# Fitting a minibinder to a trehalase-like N-terminal domain

An arginine, with its long reach and positive tip, sits among leucines on the strands that form this binding site. The target is a trehalase-like N-terminal domain-containing protein from a Verrucomicrobiota bacterium, and the binder has 67 residues. Nothing here was made or tested, so all structures and outcomes are computed.

Target sequence: MNHLNYPPIENHGVIGNLQTVALVSTDGAIDFMCFPSFDSPSVFAALLDGEKGGRFQIAPLIAEARQKQLYLPDSNILLTRFLSADGVAEICDFMPVEPPWPGPCLLRQVKAIRGDLHFRLVCAPRFDYARATHSVESKKNEVVFRSAGPDRLALRLASSVPL

Starting binder: MIEKLKGSDGDYYLLDDVKEEDAEKIIKYLKENGKEADIEVAKGKDGEWDFLTEDEELFEEIKKLLN

Backbone model:
């Protein structure tokens, strides 16, 4: 069950704020998160159920990349790094805890350190532990997912680039 | 240990899997010389450190600390 300090699974890094945590796989997927808090239902749970659980994956389209996860010094800021002969990519993940952030959020910063790299983004939340259906409203730089379940949760994905 | 990464907008330099004792020397050097902003420093889950920079001169300086 979910606790703030349970150990990460070997191929995952942990990020969080004071209210919740997320697990990020070495392939760039958030595959477990309760949101906005620990006692909320999951919105990503592919770690527990690959077919029914949701995930939020960002990864470069690089065939033979070595993946490595690191933390910035003395922080919960996670780097997922993809290293290959064709390029170097980093995904920087964290949950801001201090103002002026507008509330509970998770930030994923994508960097092409070297090479001309293309990234694939898949954001597929599942609400109420994958029990609720949801609606999707899309705009150029934003997608809103609204649960039809009793959780009454909405997730907004905002991006600096068109989605 | 990877020394140089070739890129379309210039070269980058990576010193990876640096053991704690050596990493402490590099980190101390960076602080004493005010170079912390010129290099990305990160610690892996296995406890070894990576140093990534586009500054070739800085990269050669920190490599000398390991000899």
């Amino acid at each position: 069950m979910n606790h703030l300090n349970y150990p990460p699974i070997e191929n995952h890094g942990v990020i969080g704020n004071l209210q919740t945590v997320a697990l990020v796989s070495t392939d760039g997927a958030i595959d477990f998160m309760c949101f906005p808090s620990f006692d909320s239902p999951s919105v990503f749970a592919a770690l527990l159920d690959g077919e029914k659980g949701g995930r939020f994956q960002i990864a470069p389209l690089i065939a033979e990349a070595r993946q490595k996860q690191l933390y910035l010094p003395d922080s919960n800021i996670l780097l997922t790094r993809f290293l290959s002969a064709d390029g170097v990519a980093e995904i920087c993940d964290f949950m801001p805890v201090e103002p002026p952030w507008p509330g509970p959020c998770l930030l994923r910063q994508v960097k092409a350190i070297r090479g001309d790299l293309h990234f694939r983004l898949v954001c597929a939340p599942r609400f109420d532990y994958a029990r609720a259906t949801h609606s999707v409203e899309s705009k150029k730089n934003e997608v809103v997912f609204r649960s039809a379940g009793p959780d009454r949760l909405a997730l907004r994905l905002a991006s600096s680039v068109p989605l | 240990m990877i020394e140089k990464l070739k890129g379309s907008d210039g070269d980058y330099y990576l010193l990876d899997d640096v053991k704690e004792e050596d990493a402490e020397k590099i980190i101390k050097y960076l602080k004493e010389n005010g170079k912390e902003a010129d290099i990305e420093v990160a610690k892996g889950k296995d406890g070894e450190w990576d140093f990534l920079t586009e500054d070739e001169e800085l990269f050669e300086e920190i490599k000398k600390l390991l000899n």

The binder's third strand pairs with the target's backbone at Y71, while its acidic side chains meet the target's R66, K68, R81 and R114. Every change is made to the binder, and each variant is compared with the reference, the best design so far.

## 1. L5F

Would you expect L5F to improve, impair or maintain binding? It likely maintains it, so the reference stays. Leucine in the first strand only brushes the target's V88, and the larger phenylalanine finds no lasting partner. Elsewhere, binder E40 gains contact with target L79, while binder D9 loses its salt bridge to target R114.

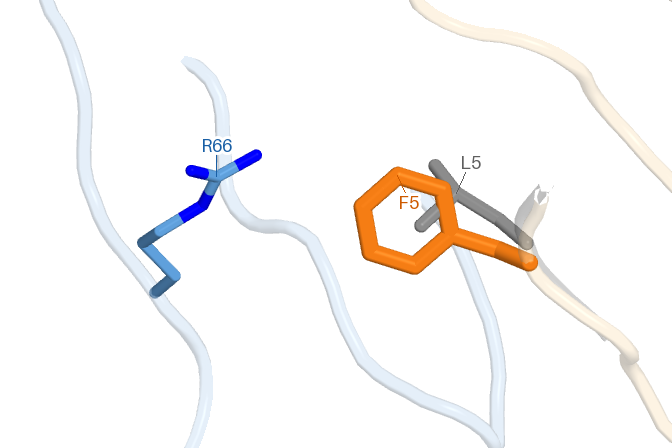
L5F near target R66, with the old binder laid onto the new pose, the old side chain gray, the new one orange and target residues blue. Dashes in these pictures mark polar contacts in a single prediction; the description keeps to bonds found in a majority of the models.

## 2. Y12F+E40Q

Should Y12F+E40Q be avoided? Not necessarily: the prediction is neutral, and the reference stays. As the pose shifts, the ring at 12 moves from the target's I113 and R114 to K111 and I113. Glutamine trades a salt bridge with target R81 for hydrogen bonds to R81 and E90, removing a like-charge pairing with the latter. Binder D9 and D11 release target R114, so gains and losses may cancel.

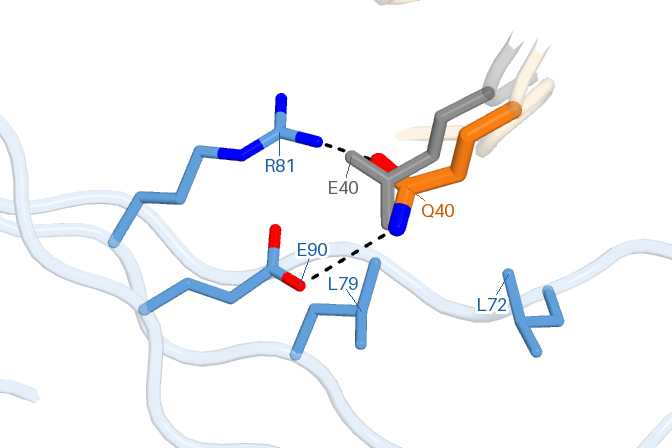
E40Q with target L79, R81 and E90.

## 3. L52V

Is binding gained or reduced with L52V? The prediction is reduced binding, with no reliable placement of the binder. Leucine in the fourth strand only grazes the target's R81, E90 and I113. Such light contacts hardly explain the loss, though valine may be too short to fill the space.

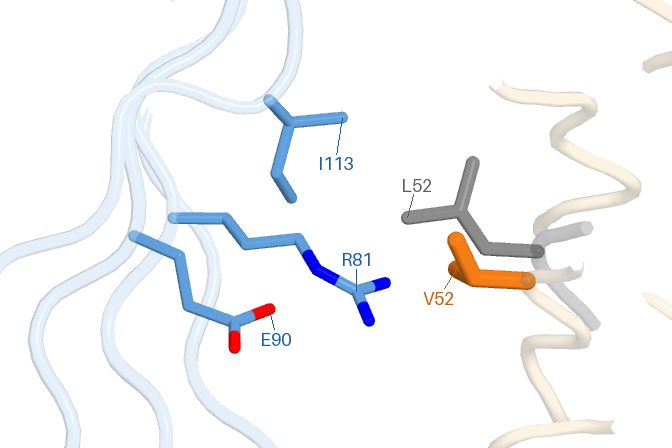
L52V with target R81, E90 and I113.

## 4. I2A+Y12L

Does I2A+Y12L improve, impair or maintain binding? It likely improves it, and this becomes the reference. Position 2 has no consistent target contact before or after. Leucine at 12, in the second strand, keeps tyrosine's contacts with the target's I113 and R114 and adds V88. A flexible, nonpolar side chain plausibly suits this patch, although neither change is tried alone.

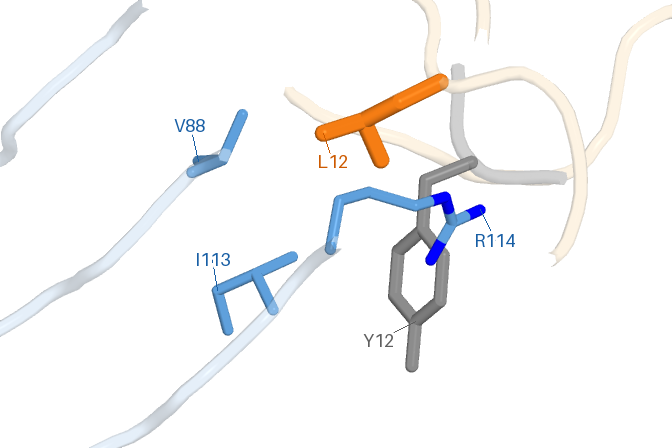
Y12L with target V88, I113 and R114.

## 5. L14M+A42V

Is L14M+A42V one to avoid? Yes, predicted binding drops sharply, and the complex becomes uncertain. In the reference, L14 lightly touches the target's R81 and L83, and A42 rests against its L70. Valine may crowd the paired strands, but methionine could also contribute.

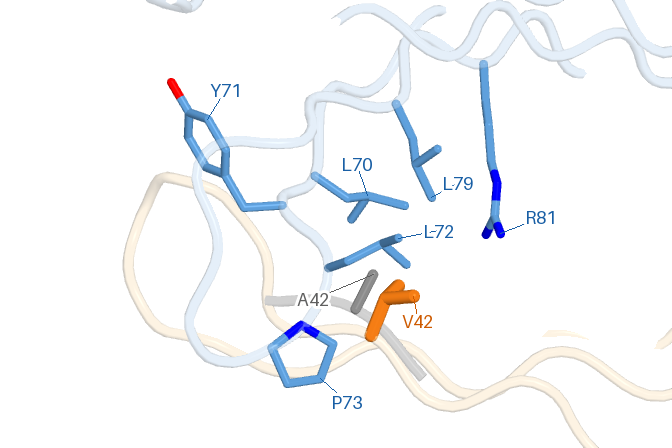
A42V with target L70, Y71, L79 and R81.

## 6. L14P

Does L14P gain or lose binding? It is predicted to lose, leaving no dependable pose. Leucine's contact with the target's R81 and L83 is faint. Proline lacks a backbone NH, so the harm may come from disturbing the binder's second strand.

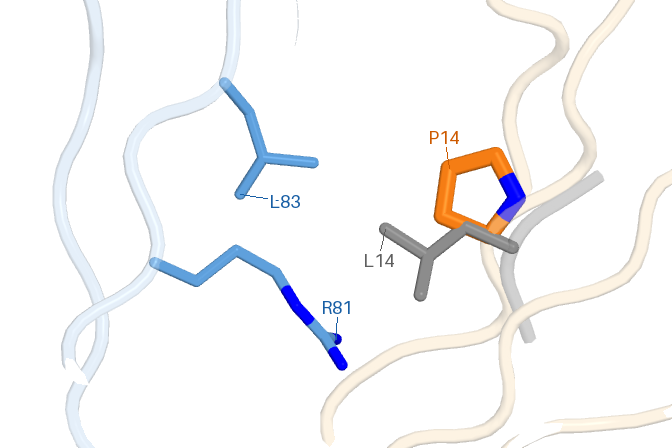
L14P with target R81 and L83.

## 7. E3R+L52A

What is your estimate for E3R+L52A? It likely impairs binding, and the binder's position becomes unclear. E3 forms a salt bridge with the target's R66, which arginine would be expected to repel. Alanine also shortens L52, close to target R81 and E90, where valine already fared poorly. Either change could be responsible.

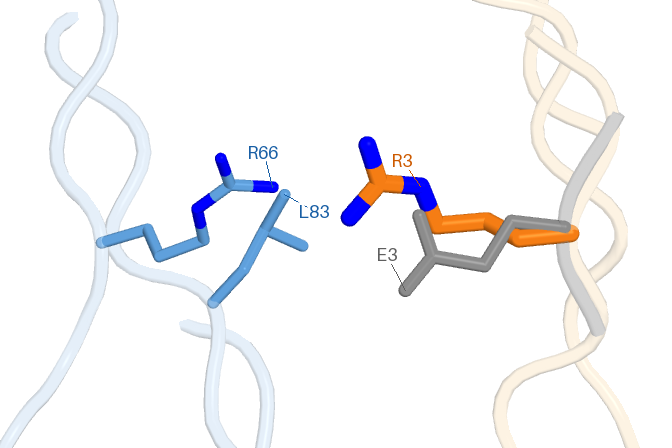
E3R with target R66 and L83.

## 8. D17P

Should you steer clear of D17P? Yes, predicted binding falls, and no convincing complex emerges. This loop aspartate forms a salt bridge with the target's K68. Proline removes the charge and restricts the backbone, and either effect might matter.

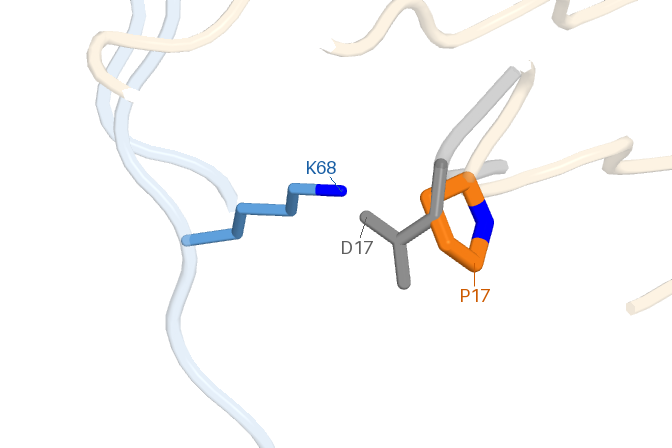
D17P with target K68.

## 9. D9E+A42L

Is binding gained or reduced with D9E+A42L? Reduced, by prediction, with the pose left in doubt. Glutamate keeps the charge that pairs D9 with the target's R114, but lengthens its reach. Leucine adds bulk where alanine meets target L70. Crowding is plausible, though the two effects cannot be separated.

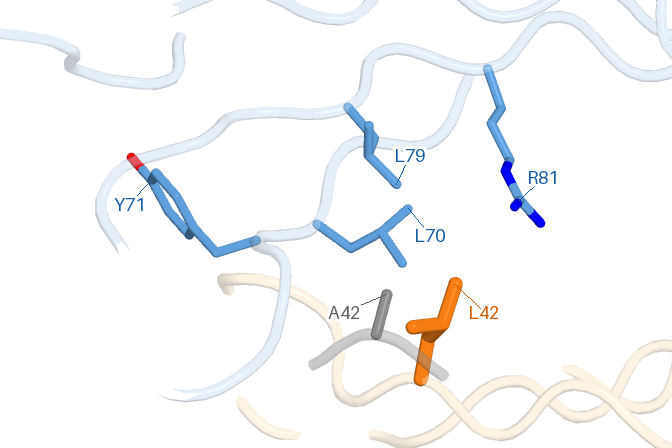
A42L with target L70, Y71, L79 and R81.

## 10. G44A

Would G44A improve, impair or maintain binding? It likely improves it, giving a new reference. Glycine in the third strand only skims the target's Q69 and L70, whereas alanine's methyl group settles against L70. It probably fills a small nonpolar gap and may also steady the strand.

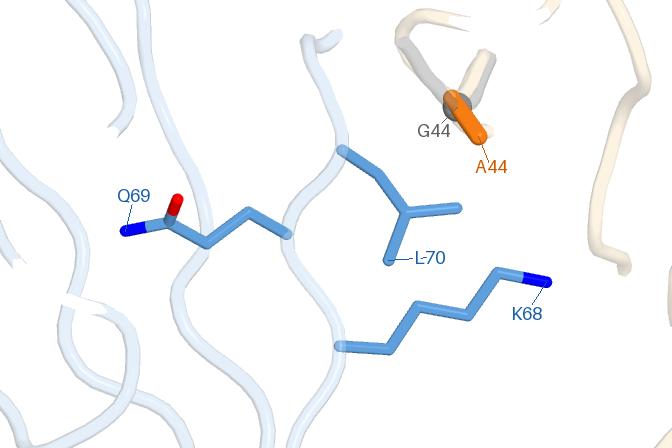
G44A with target K68, Q69 and L70.

## 11. K6R+A42K

Should K6R+A42K be avoided? Yes, predicted binding falls steeply, without a trustworthy pose. Loop residue K6 scarcely reaches the target's A85, and arginine preserves its charge. Lysine at 42 looks more disruptive, putting a long, positive side chain by target L70 and R81, but this remains an inference.

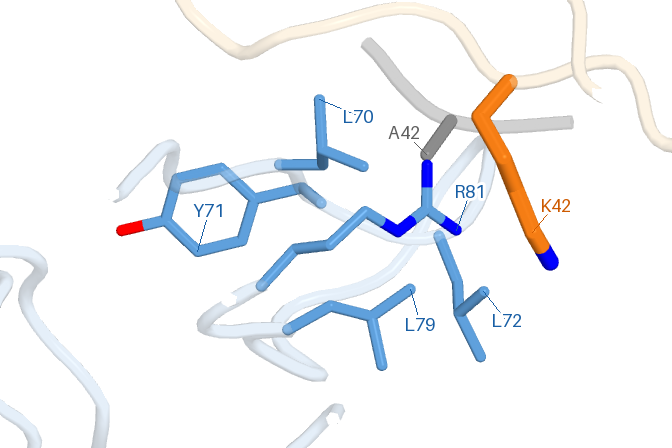
A42K with target L70, L79 and R81.

## 12. D11Y+D50I

Is binding gained or lost with D11Y+D50I? Much is lost in the prediction, and the binder's placement is unresolved. D11 bonds to the target's R114 through the backbone, an arrangement tyrosine might disturb. D50, in the fourth strand, lies against target L70 and forms salt bridges with K68 and R81, which isoleucine cannot supply.

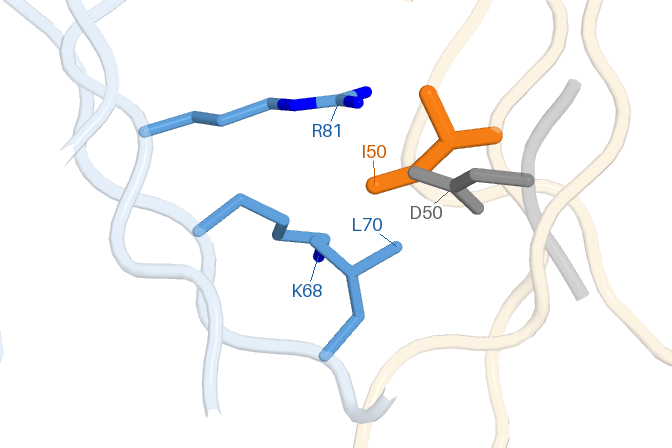
D50I with target K68, L70 and R81.

## 13. D9E+D50V

How do you expect D9E+D50V to affect binding? It likely impairs it greatly, again leaving the complex uncertain. Glutamate lengthens D9, which in this reference rests against the target's R114. Valine removes the charge between target K68 and R81, suggesting that nonpolar contact is a poor substitute, though D9E may share the blame.

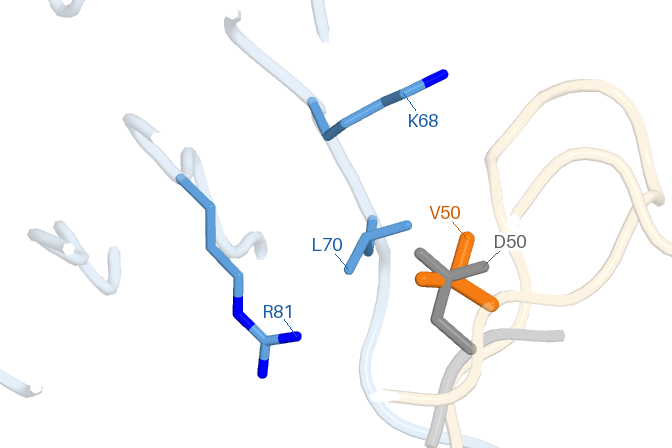
D50V with target K68, L70 and R81.

## 14. L12G+A44S

Is L12G+A44S best avoided? Yes, modelled binding drops. Glycine gives up leucine's contacts with the target's V88 and I113 and only grazes R114. The polar serine merely brushes target Q69 and L70, where alanine sat snugly. Both changes reduce nonpolar contact, which probably explains the decline.

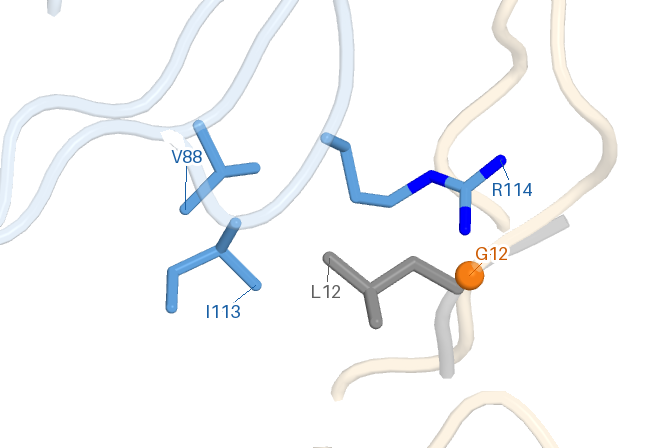
L12G with target V88, I113 and R114.

## 15. L14V+A42L

Does L14V+A42L gain or reduce binding? Predicted binding is greatly reduced, and the binder adopts a different pose. Position 14 remains a marginal contact, near the target's R66 and L83. Residue 42 leaves target L70 for R81 and I113, as might happen if leucine cannot fit where alanine does.

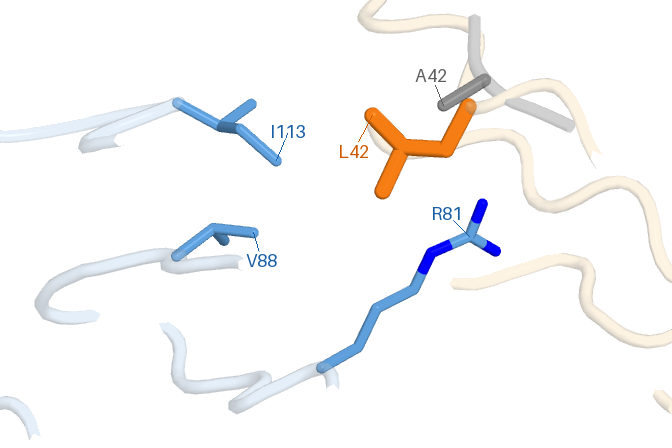
A42L with target R81, V88 and I113, the old binder laid onto the new pose.

## 16. D9N+E40D

Will D9N+E40D improve, impair or maintain binding? It likely impairs it severely, and no reliable pose remains. Asparagine removes a negative charge beside the target's R114. Aspartate keeps E40's charge but may be too short to retain both its contact with target L79 and its salt bridge to R81.

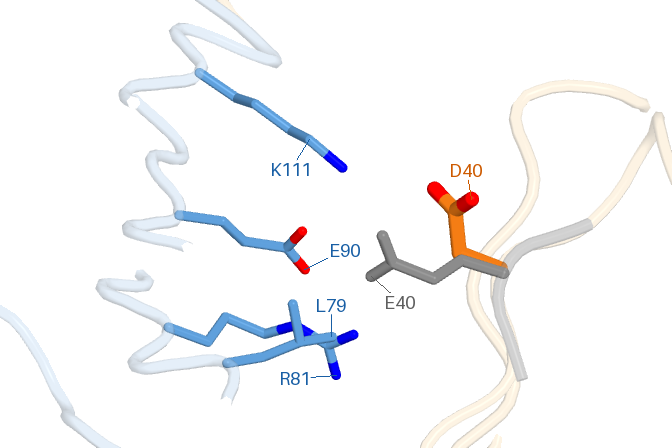
E40D with target L79, R81 and E90, the variant laid onto the earlier design's pose.

## 17. A42P+D50R

Should A42P+D50R be avoided? Yes, predicted binding plunges, and the docking is doubtful. Proline replaces the alanine against the target's L70 and could distort the pairing strand. Arginine puts a positive charge where aspartate bridges target K68 and R81, inviting repulsion.

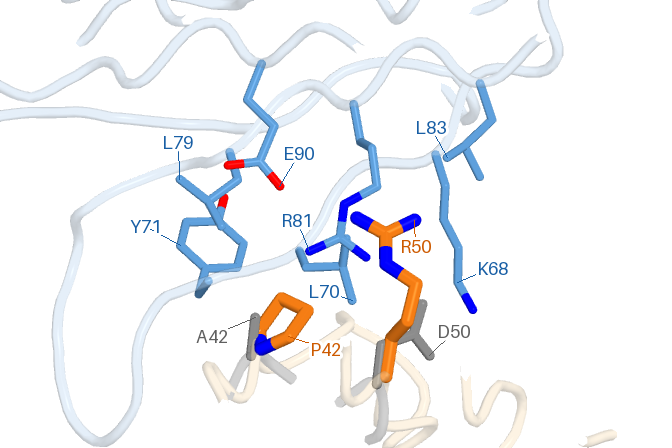
D50R and A42P with target K68, L70 and R81, the variant laid onto the earlier design's pose.

## 18. E40H

Is binding gained or reduced with E40H? It is reduced by a wide margin in the prediction. Histidine loses glutamate's contact with the target's L79 and its salt bridge to R81, which it now only brushes. Binder L5 gains target L83, but binder L12, A44 and E54 lose target I113, L70 and R114, respectively. Since glutamine was tolerated in variant 2, shape and hydrogen bonding may matter alongside charge.

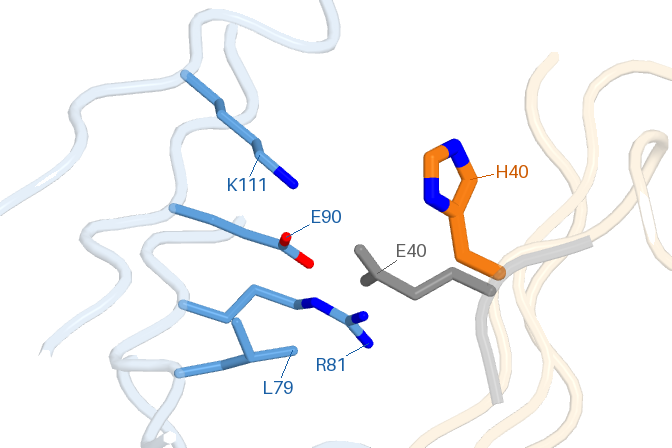
E40H with target L79, R81 and E90.

## 19. L5F+D16E

Would you expect L5F+D16E to improve, impair or maintain binding? It likely improves it, and this becomes the reference. Where leucine only skims the target's L83 and V88, phenylalanine lies against L83, S84 and V88. D16, in the second strand, hardly reaches target K68, while the longer glutamate forms salt bridges with R66 and K68. Binder L14 also settles against target L83. L5F was neutral alone in the starting design, but the background now differs, so neither change earns sole credit.

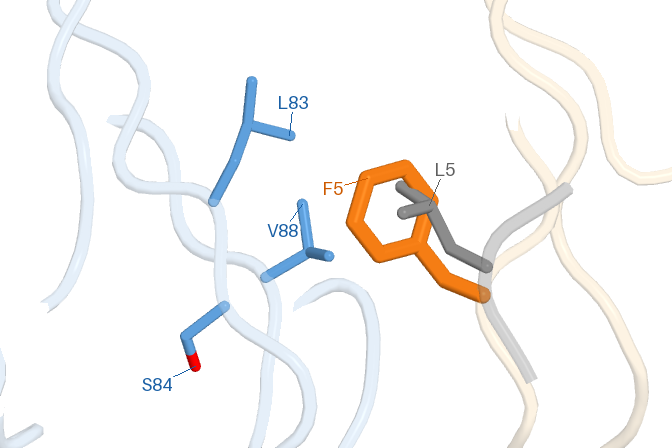
L5F with target L83, S84 and V88.

## What the target wants

The best design carries I2A+L5F+Y12L+D16E+G44A. It has a confidently modelled interface and is predicted to bind far better than the start.

Final binder: MAEKFKGSDGDLYLLEDVKEEDAEKIIKYLKENGKEADIEVAKAKDGEWDFLTEDEELFEEIKKLLN

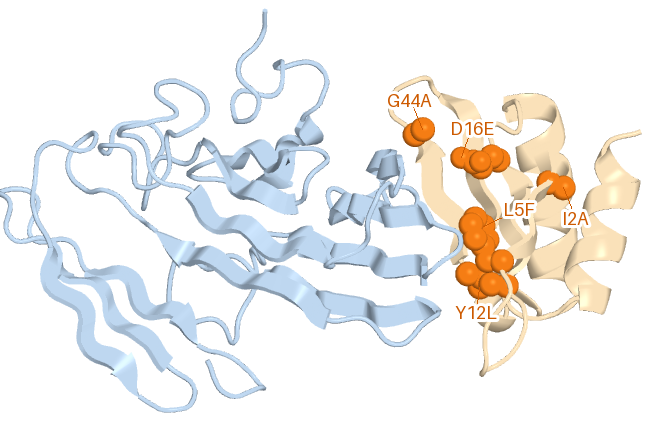
The final complex, with the target pale blue, the binder pale orange and side chains that differ from the start as orange spheres.

The predictions favor acidic binder residues facing the target's positive ones: E3 and E16 at R66; E16, D17 and D50 at K68; E40 and D50 at R81; and D9 and E54 at R114. Length seems to matter too, with glutamate favored at 16 and 40 and aspartate at 50.

They also favor preserving the backbone bonds from binder K43 to target Y71 and from binder G10 and D11 to target R114. Small alanines at 42 and 44 suit the target's L70. Larger nonpolar side chains belong at binder positions 5, 12 and 14, where phenylalanine and two leucines cover the target's L83, V88 and I113.

The predictions argue against proline at binder positions 14 and 17, histidine at 40 and shortening L52. They also disfavor anything larger than alanine at 42 and the loss of the acid at 50, although those changes are only seen in combination with others.